Redesigning a nanobody against an HPr family phosphocarrier protein

The target is an HPr family phosphocarrier protein from Desulfogranum marinum: MSQVIASYNIGNSKGVHGRVATKLAEIALEFDVEVLIEHNGSQVSCDSILDVLSMALVHGSEVQVILSGEKARSALVEIGAVLTAENDP

The starting nanobody, numbered sequentially along its chain, is: QVQLVESGGGLVQAGGSLRLSCAASGLTFSDYILGWFRQAPGKEREFVAAIDSDGSTHYADSVKGRFTISRDNSKNTQYLQMNSLKPEDTAVYYCAALRLYSGTPYEPVLYWGQGTQVTVSS

The predicted pose of the binder on its target:
């Protein structure tokens, strides 16, 4: 199993809200990867939209994403597009 | 001054084929993860395909078996071969290039092209 860890600053002006959290879960399913988000020592799985929302990630928050699976590197193309975009997916 | 320039878009009848190209200047693709996205009017941007530096690929379910992504590092270019086109493939197609700069964790930088229009008529 390949694993990658990447740092992002949240680009969305509204932070990681419902549409963003839903898209992250969809990407995990699409690429068959596990996606974890870590912020300030707390870590949640993107499979749980409610857990992601509970992190209250705002514009400019620095997060680490931890992806596991055979297509983890390729999934970062879509993860990166979602997390760094200034507008909703 | 990084620039990604798509070409090869146009009007084609359903069932037809198109080949999109994306050439880069200001960066060298060889260590990049490359990809294509598309966006139809009034719809959200959609992932289409990705190819890693080792040549491994991933495709959206809606295009599997019809589209093929490839790269030619000697020409600093990536391609999207689109066969068996359907009207629902109508969109602006954007090429993307992702660099994972060294470090743990990686520090990703994602570059985008300007887009090329693909229109598939029935």
């Amino acid at each position: 199993m390949s694993q990658v860890i990447a740092s992002y600053n949240i680009g969305n002006s509204k932070g990681v809200h419902g549409r963003v959290a839903t898209k992250l879960a969809e990407i995990a399913l699409e690429f068959d990867v596990e996606v974890l988000i870590e912020h300030n020592g707390s870590q949640v799985s993107c499979d749980s939209i409610l857990d992601v929302l509970s992190m209250a990630l705002v514009h400019g928050s620095e997060v680490q994403v931890i992806l596991s699976g055979e297509k983890a590197r390729s999934a970062l193309v879509e993860i990166g597009a979602v997390l760094t975009a200034e507008n909703d997916p | 001054q990084v620039q990604l320039v798509e070409s090869g878009g146009g009007l084609v009848q359903a069932g037809g084929s198109l080949r999109l190209s994306c050439a880069a200047s200001g960066l060298t693709f060889s260590d990049y993860i490359l990809g294509w996205f598309r966006q139809a009017p009034g719809k959200e941007r959609e992932f289409v395909a990705a190819i890693d530096s080792d040549g491994s690929t991933h495709y959206a379910d809606s295009v599997k078996g019809r589209f093929t992504i490839s790269r030619d590092n000697s020409k600093n270019t990536q391609y999207l071969q689109m066969n068996s086109l359907k009207p629902e493939d109508t969109a602006v197609y954007y090429c993307a290039a992702l660099r994972l700069y060294s470090g743990t964790p990686y520090e990703p930088v994602l570059y985008w092209g300007q887009g090329t229009q693909v229109t598939v008529s029935s």

All structures and binding effects described here are computed predictions, and none comes from measurement.

If S53T in CDR2 and E107R in CDR3 are introduced into the starting binder, the predicted verdict for binding is improvement. Position 53 only grazes target R73 with either side chain. Binder E107 has no lasting contact, whereas R107 forms a salt bridge with target E62, and binder P105 now also rests against target S7. Reversing the charge near an acidic residue is a plausible cause, although neither swap is tested alone. This mutant becomes the baseline.

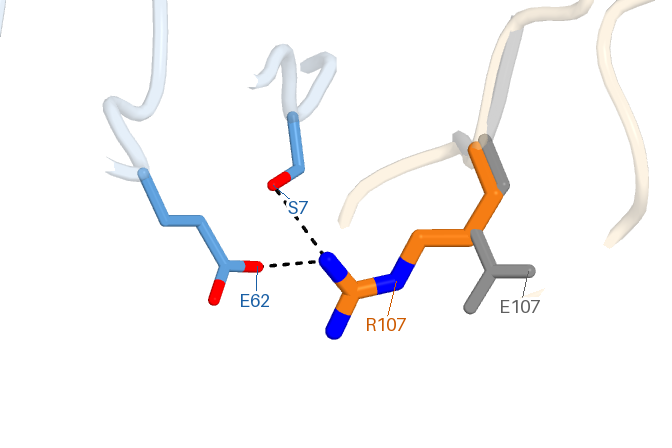
E107R with target S7 and E62, showing the old side chain in gray, the new one in orange and the target residues in blue. Throughout, dashed lines are the polar contacts of just the one model drawn; the text follows the consensus of the predictions, so the two can differ.

Here is what D52Y in CDR2 does to the binder: it sharply lowers predicted affinity. Binder D52 lies against target R73 and forms a salt bridge with it. The mutant cannot be placed reliably on the target, so its contacts are unknown, but tyrosine probably suffers from both its lack of charge and its bulk. The baseline keeps D52.

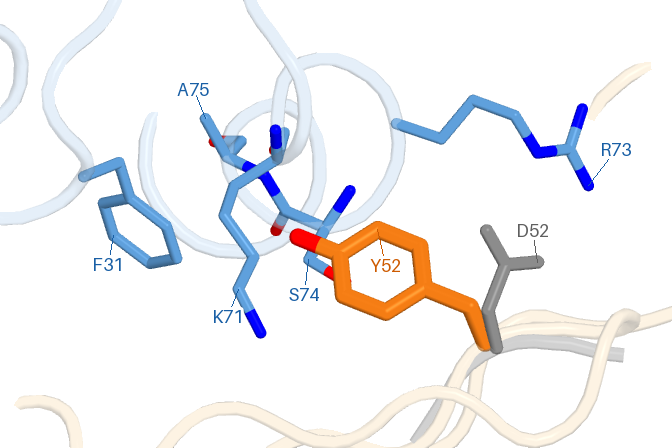
D52Y laid onto the earlier design's pose, with target F31, K71, R73, S74 and A75.

In simulations of the complex, the CDR3 mutant carrying R107M and L110F is predicted to bind less favorably than the baseline. Methionine at 107 rests against target S7 but cannot keep the salt bridge to target E62. At 110, leucine's contact with target A81 gives way to phenylalanine's contacts with target V77 and G80. The new packing apparently fails to repay what is lost, though either swap could be responsible. Neither is kept.

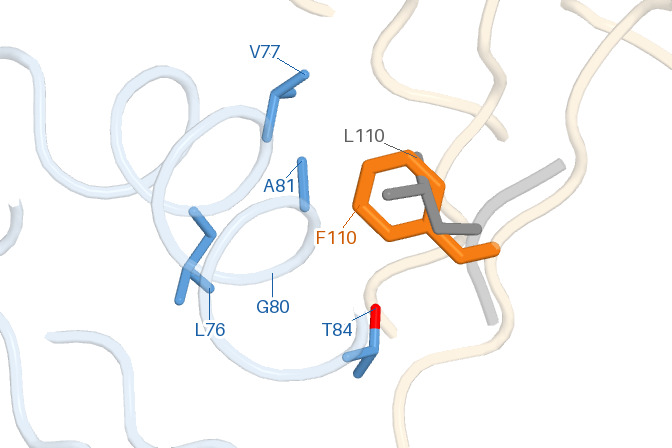
L110F with target L76, V77, G80, A81 and T84.

The binder with D52Q and the CDR3 swap L98Y is predicted to underperform the baseline by a wide margin. No dependable model of the complex emerges. Glutamine removes the charge that pairs with target R73, while tyrosine puts a large ring where leucine fits against L76 and V77 on a target helix. The result agrees with a need for D52 but does not separate the two swaps, and both are dropped.

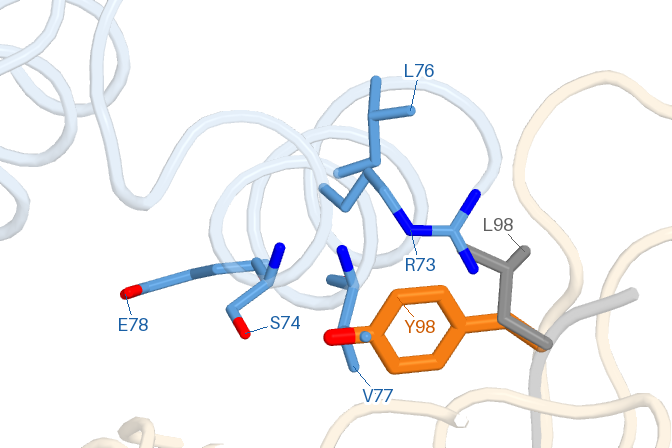
L98Y laid onto the earlier design's pose, with target R73, S74, L76, V77 and E78.

If H58N in CDR2 and P108L in CDR3 are introduced, the computed verdict is severe impairment. In the baseline, binder H58 lies against target E30, F31 and K71, and binder P108 against target A6 and Y8. The mutant's position on the target is uncertain. Asparagine may cover too little of the histidine's site, or leucine may crowd the target strand. The baseline stands.

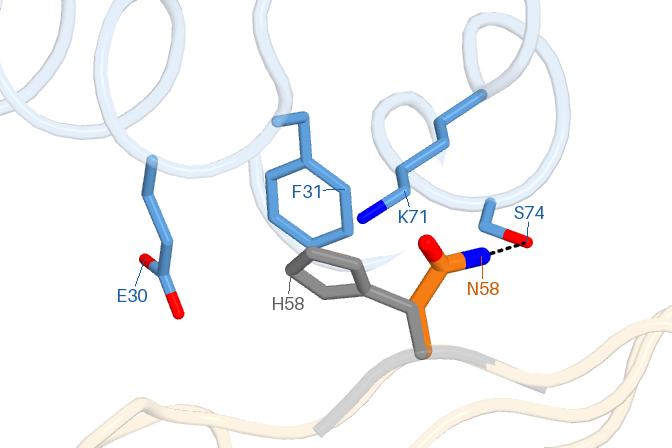
H58N with target E30, F31, K71 and S74.

The CDR2 swap T57M leaves predicted affinity about unchanged. With either threonine or methionine, binder position 57 makes a backbone hydrogen bond to target K71. A main-chain interaction can survive a change of side chain, which probably explains the tolerance. The baseline retains T57.

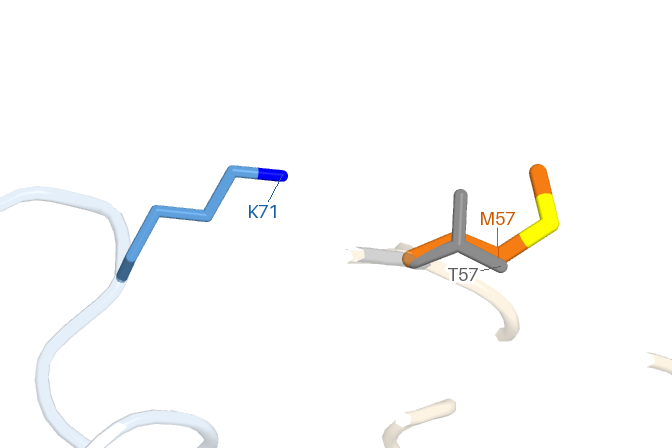
T57M with target K71.

In simulations, the CDR3 mutant P105G is predicted to bind less favorably than the baseline. Proline sits against target I5, A6, S7 and Q64, whereas glycine only brushes I5, A6 and S7. Binder R107 gains a hydrogen bond to target N9, but binder Y106 loses its backbone hydrogen bond with target I5. Proline thus seems both to supply packing and to hold the loop in shape for pairing with the target strand. P105 stays.

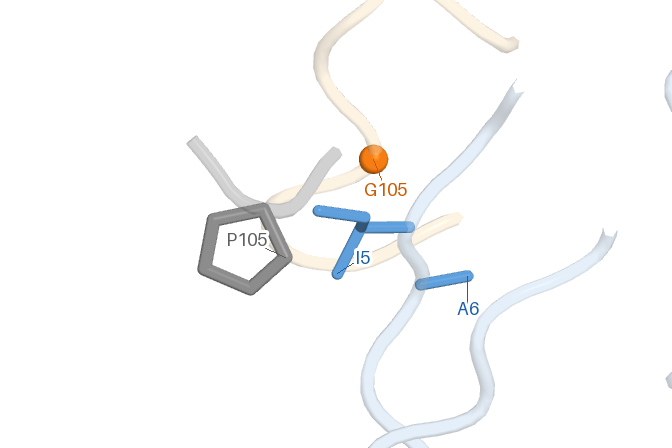
P105G with target I5 and A6, the old binder laid onto the new pose.

The binder with I33Y in CDR1 and R107H is expected to fall far short of the baseline. It has no trustworthy placement on the target. Binder I33 normally nestles against target R73 and V77, where tyrosine may be too large. Histidine, shorter than arginine and mostly neutral, is also a poor partner for target E62. The two effects cannot be separated, and both swaps are discarded.

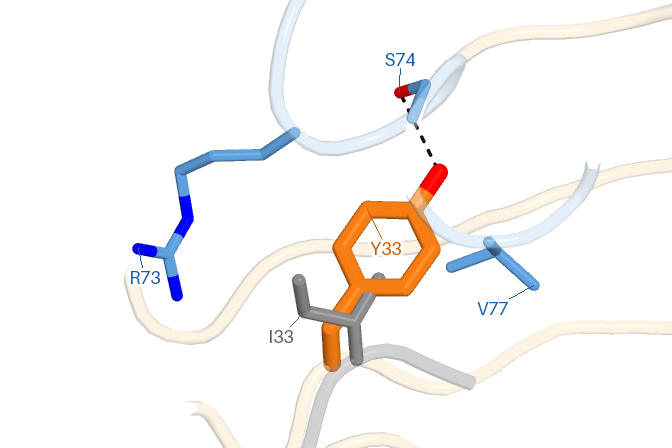
I33Y with target R73, S74 and V77.

If Y106W and L110K are introduced into CDR3, the predicted verdict is a large loss of binding. Binder Y106 pairs its backbone with target I5 and S7 and rests on target A6, while binder L110 covers target A81. The mutant's contacts cannot be established. A larger ring might disturb the backbone pairing, and lysine would bring charge to a nonpolar contact. The baseline is unchanged.

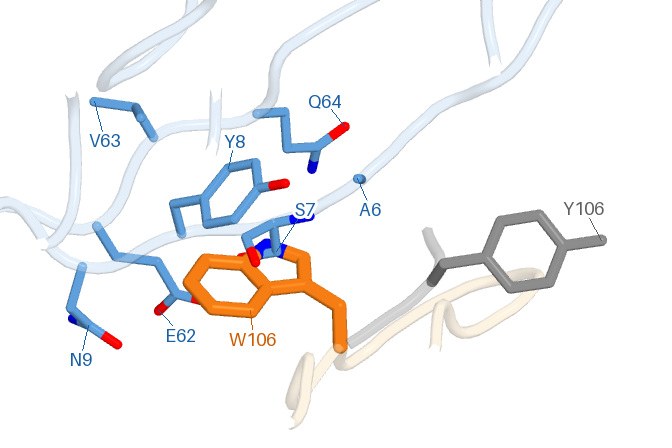
Y106W laid onto the earlier design's pose, with target A6, S7, Y8, N9, E62, V63 and Q64.

Here is what P108A does: it raises predicted affinity. Proline lies against target A6 and Y8 but has no amide hydrogen to donate. Alanine keeps the Y8 contact and forms a backbone hydrogen bond with target S7. Binder L98 also reaches target Y8, although binder P105 loses its contact with target S7. The gain probably comes from extending the pairing between CDR3 and the target strand. Leucine also has an amide hydrogen, so the earlier P108L result may reflect its size or the accompanying H58N. This mutant becomes the baseline.

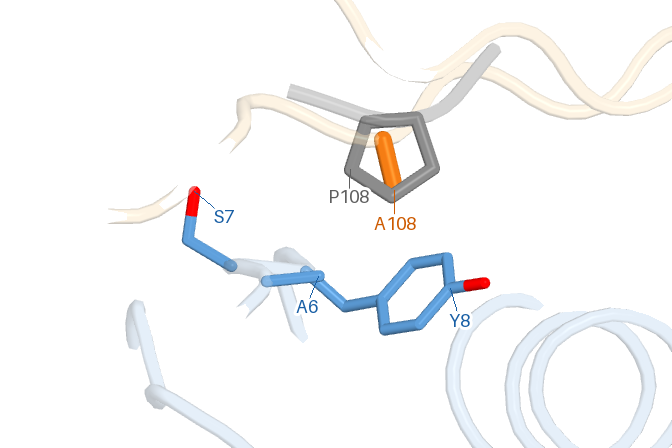
P108A with target A6, S7 and Y8.

In simulations, the mutant with L98Y and P105V is predicted to bind far less favorably than the baseline. No reliable complex is obtained. Binder L98 now fits among target Y8, L76 and V77, a site that tyrosine may overfill. Valine removes the proline ring that contacts target I5, A6 and Q64. L98Y has appeared in both this setback and an earlier one, but never alone, so its share is uncertain. Neither swap is kept.

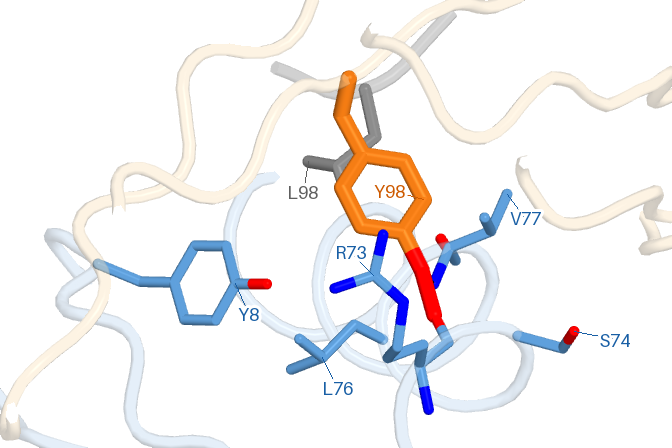
L98Y with target Y8, R73, S74, L76 and V77.

The binder with T57M, now built on the A108 background, roughly matches the baseline in predicted binding. Here the backbone hydrogen bond to target K71 fades to a glancing contact, with little apparent cost. The position again seems tolerant, and the baseline keeps threonine.

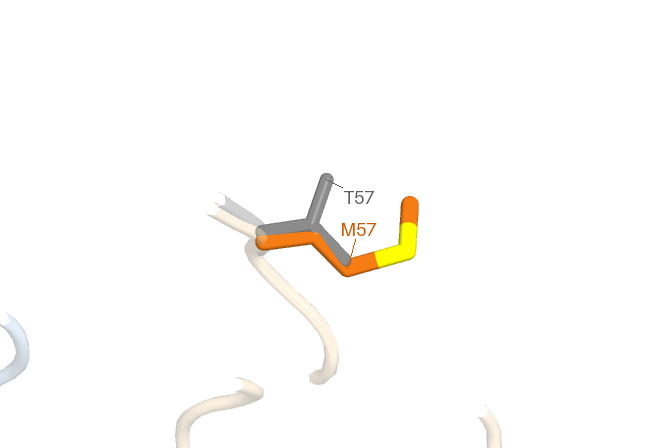
T57M, with no target residue near enough to be drawn.

If R107A is introduced, the computed verdict is impairment. In the model of this baseline, binder R107 only skims target S7 and no longer shows the salt bridge to target E62. Alanine makes no persistent contact at all. So small a change in contacts hardly explains the loss, although a looser attraction between arginine and E62 may still matter. R107 stays.

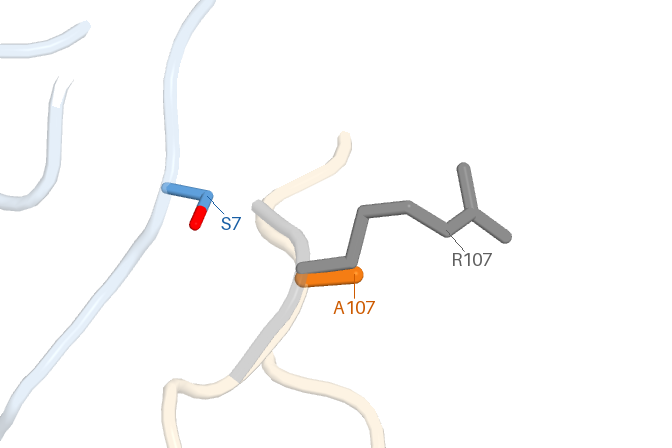
R107A with target S7.

Together, R107P and A108P greatly lower predicted affinity. The mutant's placement is unreliable. Restoring proline at 108 removes the amide hydrogen available for bonding with target S7, while proline at 107 removes the positive charge and restricts the backbone. Earlier baselines accommodate P108, so R107P or the consecutive prolines probably account for the severity. Both swaps are dropped.

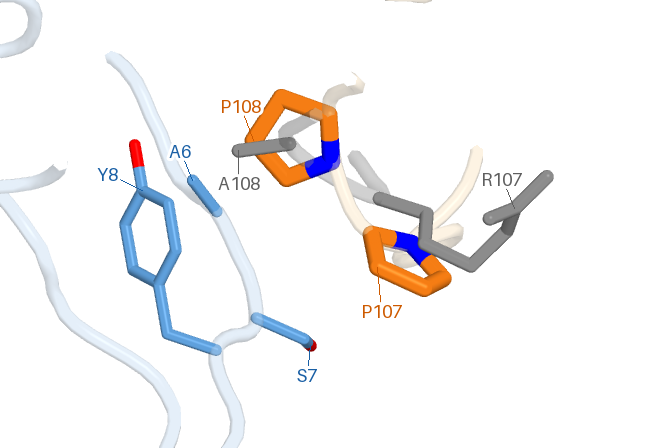
R107P and A108P with target A6, S7 and Y8.

In simulations, the mutant with Y32N in CDR1 and T57M is predicted to bind more favorably than the baseline. Neither tyrosine nor asparagine at 32 holds a contact with the target. Binder M57 keeps the backbone hydrogen bond to target K71, and binder Y106 loses a contact with target V4. These contacts do not explain the gain. Because T57M alone is neutral on the same baseline, the benefit presumably involves Y32N, by itself or in combination. The pair enters the baseline.

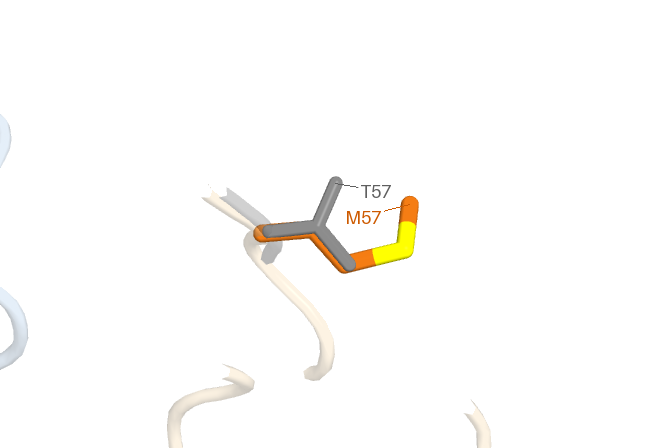
T57M, with no target residue close enough to appear.

The binder with S56Y in CDR2 is predicted to underperform the baseline badly. Serine has no stable contact, whereas tyrosine lies against target E70. An added contact is therefore no guarantee of improvement. The ring may disturb the loop that carries binder D52 and H58, but the contacts do not reveal the cause. S56 is retained.

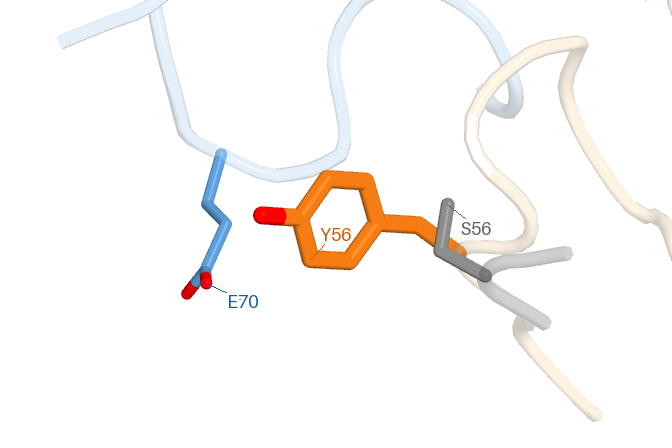
S56Y with target E70.

The best design carries Y32N, S53T, T57M, E107R and P108A. Its interface is modelled with confidence, and it is predicted to bind far better than the starting nanobody.

Its sequence is: QVQLVESGGGLVQAGGSLRLSCAASGLTFSDNILGWFRQAPGKEREFVAAIDTDGSMHYADSVKGRFTISRDNSKNTQYLQMNSLKPEDTAVYYCAALRLYSGTPYRAVLYWGQGTQVTVSS

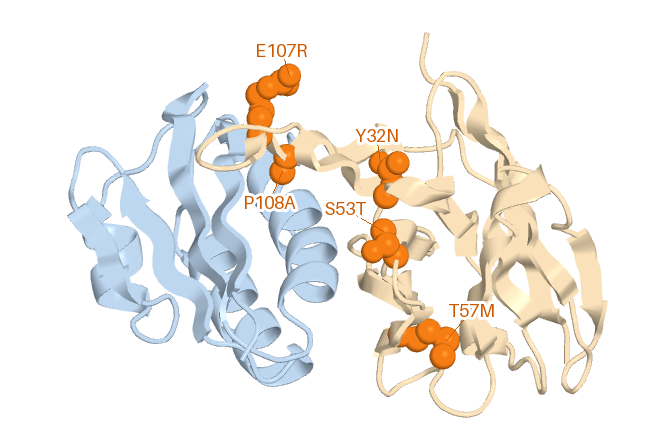
The whole final complex, with the target in pale blue, the binder in pale orange and the side chains that differ from the start as orange spheres.

For this target, the predictions favor a CDR3 that pairs its backbone with the strand around target I5 and S7. That means proline at binder position 105, Y106 left in place, and a small residue with a free amide hydrogen, such as alanine, at 108. Arginine is preferred at 107. Against the target helix bearing R73, L76, V77 and A81, the models favor an acidic residue at binder position 52 and aliphatic side chains at 33, 98 and 110, although the evidence for those three comes from paired swaps.

Binder H58 is worth keeping against target E30, F31 and K71. The untested binder residues F37, F47, L100 and W112 add packing, and binder E44 forms a salt bridge with target R19 in the final model. Position 57 accepts threonine or methionine, and asparagine at 32 is favored at least alongside M57. The predictions argue against tyrosine at 52 or 56, glycine at 105 and alanine at 107, and more tentatively against proline at 107 or larger aromatic rings at 33, 98, 106 and 110.